# Fitting a nanobody to an Azospirillum ribbon-helix-helix protein

A surface that mixes charged and nonpolar side chains poses a chemical problem: a binder must cover greasy patches while compensating any polar group it strips of water. The target here, a ribbon-helix-helix domain-containing protein from an unclassified Azospirillum, offers such a mixture. Every structure and binding change below is a computer prediction, not a measurement.

Target sequence: MQLERKSYAGASRLADLFSLVSGPILLERTLALTDGQARLSLETSVWEGLDEAARREGRPVAELCGELDASKPSEVDLSTAIRTFVLGYYRKAGSL

Starting nanobody: QVQLVESGGRLVQTGGSLRLSCAASGDVSSNYNFGWFRQAPGKEREFVAAILRRIDATYYADSVAGRFTISRDNAKNTVALQMNSLKPEDTAIYYCAAWKVLGRNGKEMYWGQGTQVTVSS

Predicted structure:
Amino acid sequence: MQLERKSYAGASRLADLFSLVSGPILLERTLALTDGQARLSLETSVWEGLDEAARREGRPVAELCGELDASKPSEVDLSTAIRTFVLGYYRKAGSL
Amino acid sequence: QVQLVESGGRLVQTGGSLRLSCAASGDVSSNYNFGWFRQAPGKEREFVAAILRRIDATYYADSVAGRFTISRDNAKNTVALQMNSLKPEDTAIYYCAAWKVLGRNGKEMYWGQGTQVTVSS
Repeated sequence: MQLERKSYAGASRLADLFSLVSGPILLERTLALTDGQARLSLETSVWEGLDEAARREGRPVAELCGELDASKPSEVDLSTAIRTFVLGYYRKAGSL
Repeated sequence: QVQLVESGGRLVQTGGSLRLSCAASGDVSSNYNFGWFRQAPGKEREFVAAILRRIDATYYADSVAGRFTISRDNAKNTVALQMNSLKPEDTAIYYCAAWKVLGRNGKEMYWGQGTQVTVSS
């Protein structure tokens, strides 16, 4: 049966179904930031994207995250700031 | 010491578009981050958008994501907020802000005087 074809336009629906069955895999990493250590739990895809962005920029992940933490608006927590940064980084790269 | 001057606020209809501008002057440095905040009558000032300098990242409040775009012109020391698909709940005084590092010392955060945006139904 071609259920997958019917849900092509709804890629988020397929992701929703996957979440019901397996859930997201979160990894915890401890980063040495400028003012101390931070324990962060993020999706594996976010960590992979962050590691790749750091490699492209030639900067350690901890340095990127430390600057992001110091520069982000106070209303945005660090985990959200990292997720948003990773998404924005690859959207700009994909749009060029 | 940084001085910020907003412009472009006016009355627009629901669904309309508006572009705000913020000019920075004084002891400006290329290291400043910029943002827009807004305050509706009877409400606390809330975050709208930010553009970070060194890390080259932008952030948006959930209520404006996809409708507003922040941008900067480093040569002219200006920051813009393009506001599309405006709604009555976007009615507020919009403030430009500049900072180097947020944290325990909020003393390094500079604010403009604000520009009024009014969205009619």

Numbering runs sequentially along each chain, without an antibody scheme. Swaps always alter the nanobody, and target residues are labelled as such. Each design is built from and compared with the reference, the best design so far. The first reference is the starting nanobody, which has no reliably modelled binding position.

## The three CDR loops

Problem: What follows from swapping asparagine 33 to tyrosine in CDR1, with lysine 100 to tryptophan and leucine 102 to tyrosine in CDR3?

Solution: Predicted binding is reduced. Aromatic rings can bury considerable surface, but the model finds no dependable placement for this design.

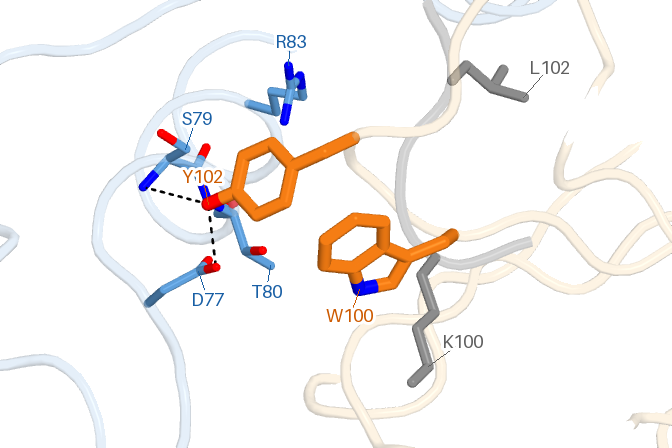
Leucine 102 to tyrosine and lysine 100 to tryptophan, with old side chains gray, new ones orange, and target Asp77, Ser79, Thr80 and Arg83 blue. Throughout, dashed lines are the polar contacts of just the one model drawn; the text counts only contacts that most of the models share.

Problem: How do leucine 52 to serine and threonine 58 to leucine in CDR2 fare with lysine 100 to threonine?

Solution: The design scores below the reference. Nonpolar bulk shifts within CDR2 and CDR3 loses a charge, but docking remains too uncertain to explain the result.

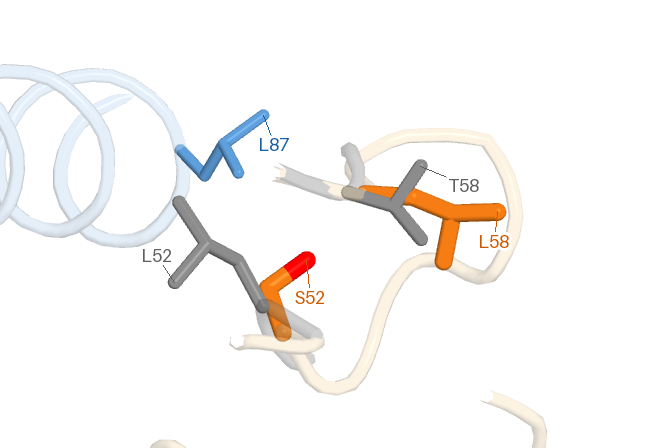
Leucine 52 to serine and threonine 58 to leucine, with target Leu87.

Problem: What if CDR2 takes alanine 50 to glutamate, isoleucine 55 to methionine and tyrosine 59 to arginine?

Solution: The calculation disfavors them. Charges replace neutral side chains, and no trustworthy interface emerges.

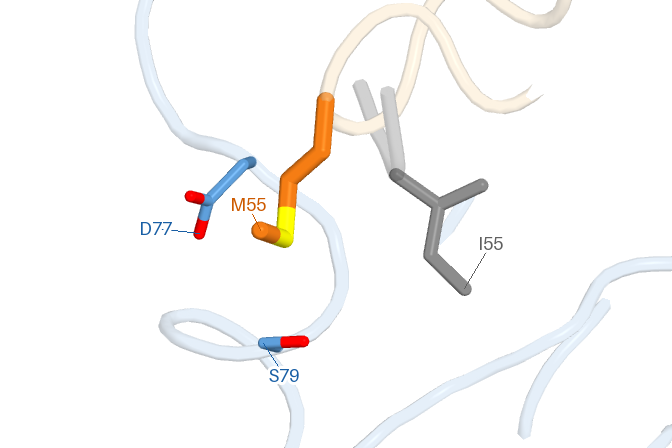
Isoleucine 55 to methionine, with target Asp77 and Ser79.

Problem: Consider arginine 54 to tyrosine and isoleucine 55 to valine, with tryptophan 99 to threonine in CDR3. What happens?

Solution: This design is predicted to bind worse. It sheds a charge and some nonpolar bulk, and its position stays unresolved.

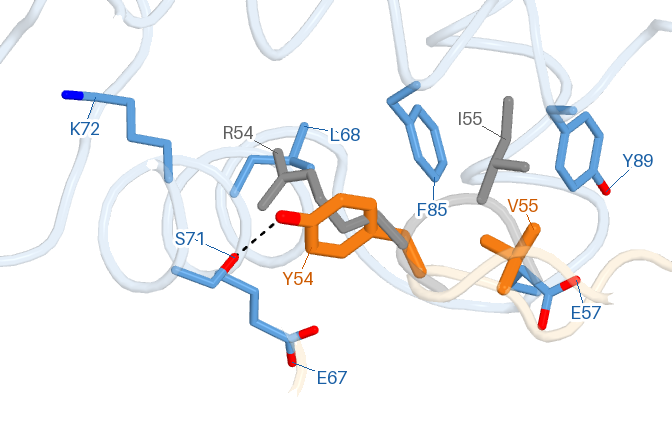
Isoleucine 55 to valine and arginine 54 to tyrosine, with target residues including Glu67, Leu68 and Phe85.

Problem: What comes of asparagine 33 to glycine, tyrosine 59 to arginine and leucine 102 to methionine?

Solution: Predicted binding is reduced, and no reliable contacts exist to say why. The starting nanobody remains the reference.

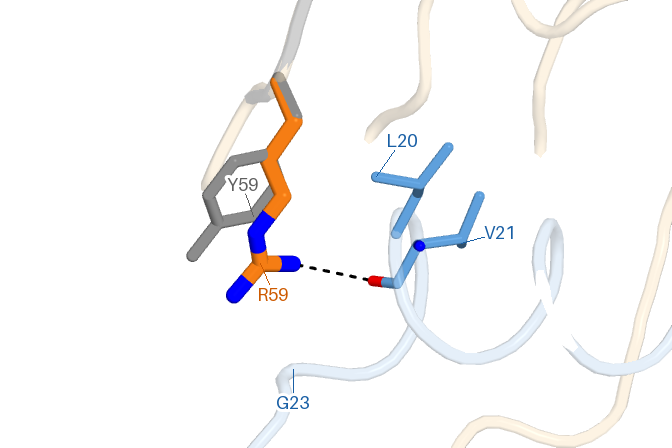
Tyrosine 59 to arginine, with target Leu20, Val21 and Gly23.

## The middle of CDR2 and the far end of CDR3

Problem: What do isoleucine 55 to phenylalanine and lysine 107 to arginine do?

Solution: Predicted binding is improved, and both swaps enter the reference. A credible interface now appears. Phe55 rests against target Glu57, Phe85 and Tyr89, while its backbone hydrogen-bonds to target Lys92. Arg107 hydrogen-bonds to the backbone of target Ala70 and Lys72. A ring plausibly suits the aromatic neighbors, and arginine's broad tip can span several carbonyls, but the swaps' contributions cannot be separated here.

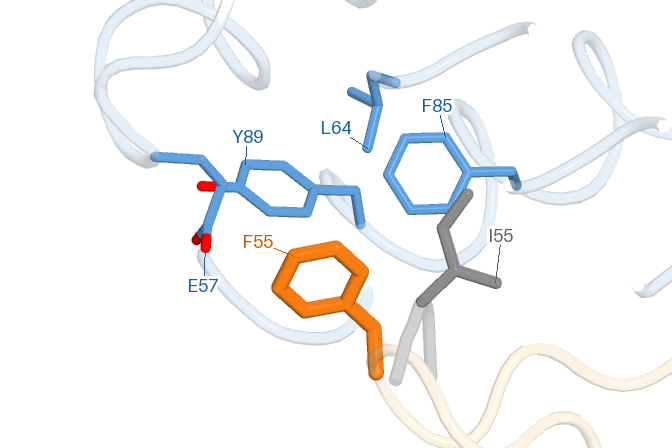
Isoleucine 55 to phenylalanine, with target Glu57, Leu64, Phe85 and Tyr89.

Problem: How does alanine 57 to valine in CDR2 fare with leucine 102 to isoleucine and asparagine 105 to arginine in CDR3?

Solution: The design scores far above the reference and replaces it. Val57 reaches target Thr84, whereas alanine had no lasting contact. Positions 102 and 105 hold no steady contact before or after. Phe55 gains packing against target Leu64, Glu67 and Leu68, while Arg54 loses a salt bridge to target Glu57. Snugger packing against the helices may explain the gain, though no swap is isolated.

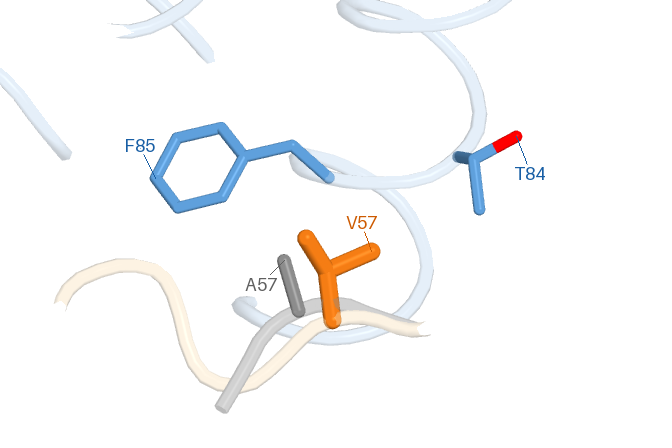
Alanine 57 to valine, with target Thr84 and Phe85.

Problem: What is the effect of asparagine 31 to threonine in CDR1 and arginine 104 to proline in CDR3?

Solution: The pair is disfavored by the calculation. Position 31 stays off the interface, and proline touches target Thr34 as arginine did. Elsewhere, Phe55 slips from target Glu67 and Leu68 toward target Glu57, and Asp56 loses a backbone hydrogen bond to target Lys92. New contacts with target Glu67, a salt bridge from Arg53 and packing from Arg54, apparently do not compensate.

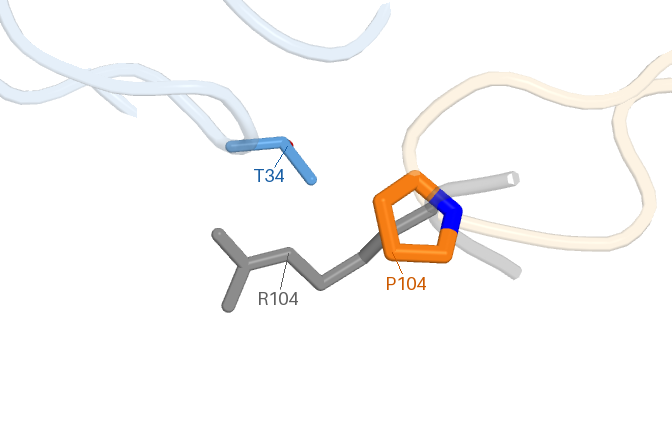
Arginine 104 to proline, with target Thr34.

Problem: What if asparagine 31 to threonine instead accompanies arginine 54 to lysine and, in CDR3, methionine 109 to tyrosine?

Solution: Predicted binding is essentially unchanged, so the reference stays. Lys54 keeps the salt bridge to target Glu67 and adds packing there, while remaining near the like charge of target Arg59. Positions 31 and 109 form no lasting contacts. Either positive side chain seems acceptable at 54.

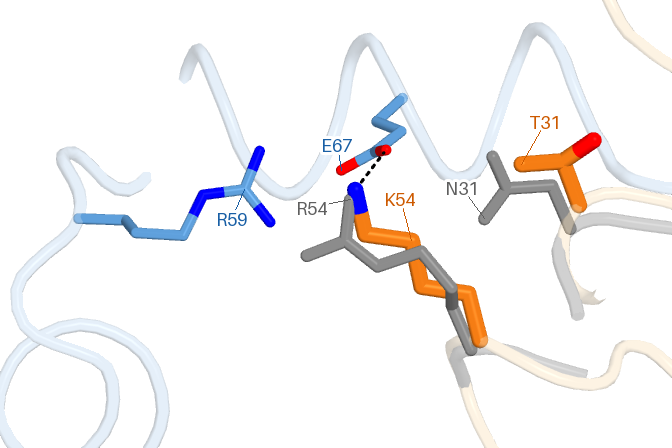
Arginine 54 to lysine and asparagine 31 to threonine, with target Arg59 and Glu67.

## The flanks of CDR2 and the neighboring loops

Problem: How does the interface respond to alanine 50 to serine and leucine 52 to lysine?

Solution: Predicted binding is sharply reduced. In the reference, Ala50 lies against target Pro73 and Leu52 against target Ser71. With the swaps, the nanobody can no longer be placed reliably. Burying a hydroxyl and a charge at these nonpolar positions is probably costly.

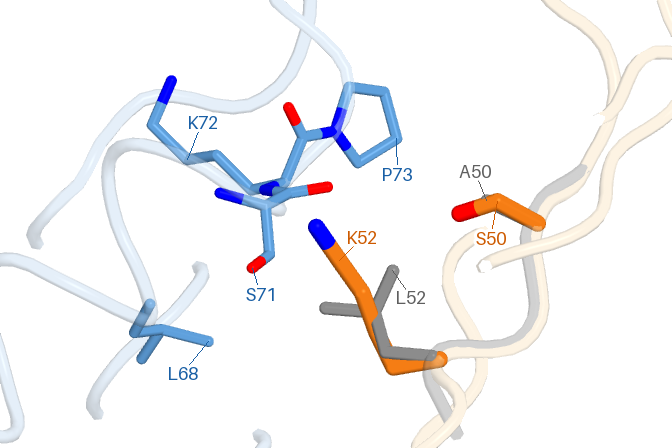
Leucine 52 to lysine and alanine 50 to serine, with target Leu68, Ser71, Lys72 and Pro73.

Problem: Within CDR3, what do lysine 100 to arginine, arginine 104 to glycine and arginine 107 to lysine produce?

Solution: The design scores below the reference. Position 100 still has no steady partner, and glycine gives up the contact with target Thr34. Lys107 keeps the hydrogen bond to the backbone of target Lys72 but loses that to target Ala70, consistent with lysine's narrower tip. Either loss could matter.

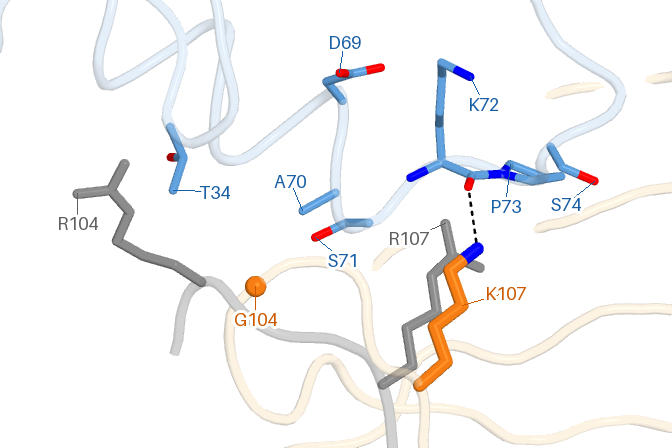
Arginine 107 to lysine and arginine 104 to glycine, with target Thr34 and the stretch from Asp69 to Ser74.

Problem: What happens with leucine 52 to serine, phenylalanine 55 to lysine and tyrosine 59 to methionine?

Solution: This design is predicted to bind far worse, and its docking becomes uncertain. The swaps remove the leucine at target Ser71, the phenyl ring against target Leu64, Glu67, Leu68 and Phe85, and the tyrosine covering target Val76, Ala81 and Thr84. Methionine also lacks the hydroxyl that can account for Tyr59's hydrogen bond to the backbone of target Ala81. The blame cannot be divided.

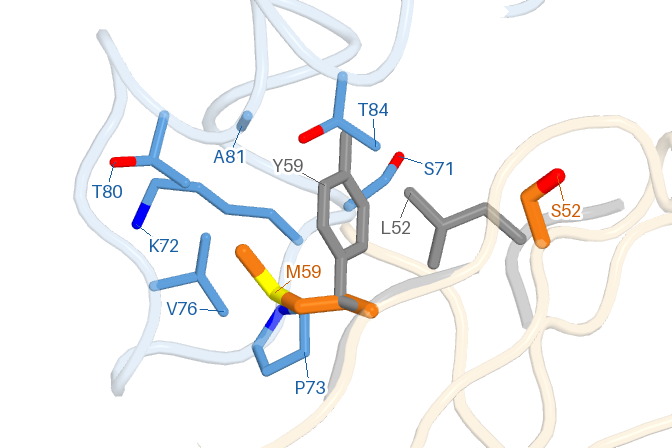
Tyrosine 59 to methionine and leucine 52 to serine, with target residues including Ser71, Val76, Ala81 and Thr84.

Problem: What results from tyrosine 32 to serine in CDR1, arginine 53 to leucine in CDR2 and methionine 109 to tyrosine?

Solution: The calculation favors the design, which becomes the reference. None of these positions touches the target steadily before or after, although Arg107 gains a hydrogen bond to the backbone of target Asp69. The effect may be indirect, through loop shape; the contacts do not identify the responsible swap.

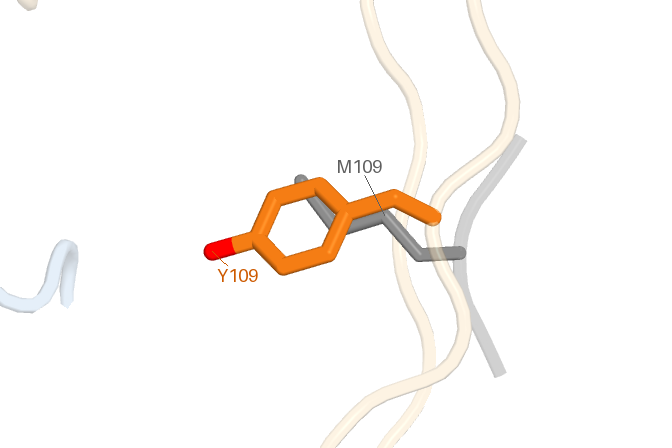
Methionine 109 to tyrosine, with no target residue near enough to show.

## Side chains facing the target's helices

Problem: How do phenylalanine 55 to tryptophan, valine 57 to isoleucine and arginine 104 to tyrosine fare?

Solution: They score far below the reference. Trp55 keeps the packing on target Glu67, Leu68 and Phe85, adding target Ser71 and a backbone hydrogen bond to target Lys92. Tyr104 still touches target Thr34 and Asp35 and adds a hydrogen bond to the latter's backbone. Ile57 keeps target Phe85 but loses target Thr84. Crowding is possible, but these contacts do not explain so large a drop.

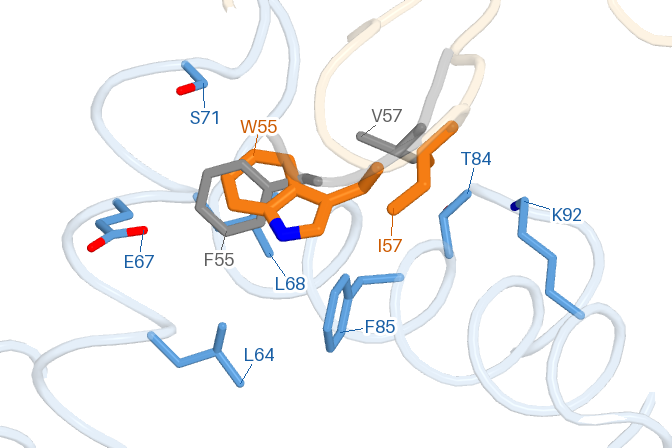
Phenylalanine 55 to tryptophan and valine 57 to isoleucine, with target residues including Leu68, Thr84 and Phe85.

Problem: What follows from arginine 54 to asparagine, with tryptophan 99 to threonine and valine 101 to tyrosine in CDR3?

Solution: The calculation strongly disfavors them. Gone are Arg54's salt bridge to target Glu67, Trp99's hydrogen bond to the backbone of target Ser71 and Val101's packing on target Ala70. No replacement finds a steady partner, and Val57 loses target Phe85. Asp56 gains packing on target Lys92, but the combined losses probably outweigh it.

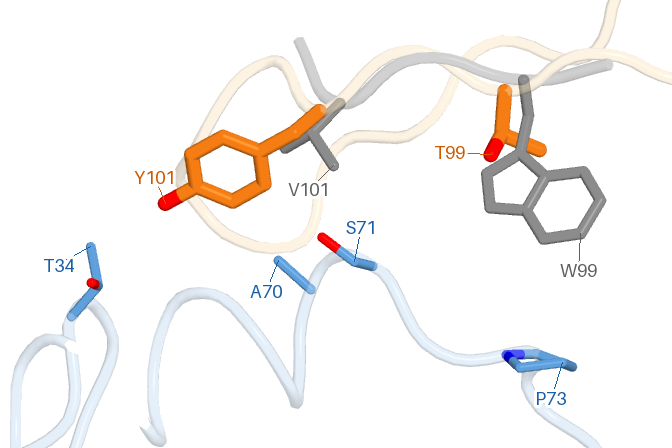
Valine 101 to tyrosine and tryptophan 99 to threonine, with target Thr34, Ala70, Ser71 and Pro73.

Problem: What do aspartate 56 to glutamine and tyrosine 59 to arginine do in CDR2?

Solution: Predicted binding is greatly reduced, and no dependable placement remains. Neutral glutamine cannot reproduce Asp56's salt bridge to target Lys92. Arginine brings charge to the largely nonpolar patch of target Pro73, Val76, Ala81 and Thr84 that Tyr59 covered. Every design replacing Tyr59 scores lower, though always alongside other swaps.

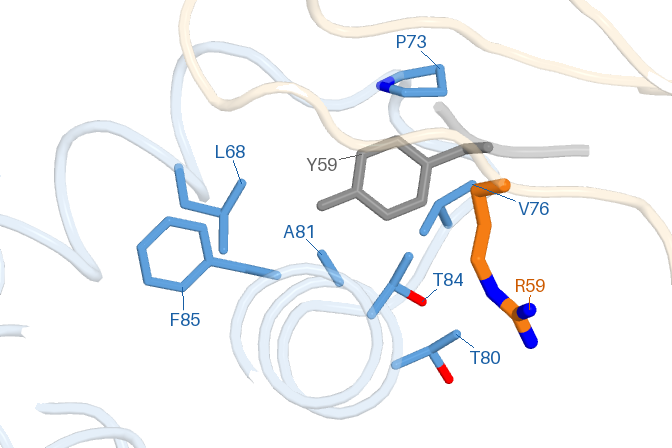
Tyrosine 59 to arginine, with target residues including Pro73, Val76, Ala81 and Thr84.

## What this target wants

The best design is the last reference, carrying Ser32, Leu53, Phe55, Val57, Ile102, Arg105, Arg107 and Tyr109. It is predicted to bind far better than the start, through a confidently modelled interface.

Final nanobody: QVQLVESGGRLVQTGGSLRLSCAASGDVSSNSNFGWFRQAPGKEREFVAAILLRFDVTYYADSVAGRFTISRDNAKNTVALQMNSLKPEDTAIYYCAAWKVIGRRGREYYWGQGTQVTVSS

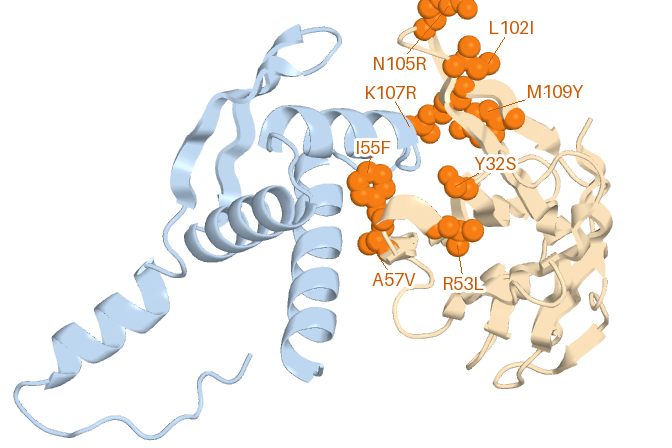
The final complex, with the target pale blue, the nanobody pale orange and the changed side chains as orange spheres.

The predictions favor a nonpolar core built on CDR2: Phe55 against target Leu68 and Phe85, a compact Val57 against target Thr84 and Phe85, and Tyr59 packing and hydrogen-bonding at target Ala81. Ala50, Leu52 and framework Phe47 extend this cover from target Ser71 to Val76.

Around that core, they favor a positive side chain at 54 for target Glu67 and an acid at 56 for target Lys92. In CDR3, Trp99 and Arg107 hydrogen-bond to the target backbone between Asp69 and Lys72, Val101 covers target Ala70, and Arg104 reaches target Thr34 and Asp35.

The calculation disfavors designs that put polar or charged groups at 50, 52 or 55, replace Tyr59, enlarge 55 and 57 together, or remove the salt bridges to target Glu67 or Lys92. Because every design combines swaps, these preferences are inferences about individual positions.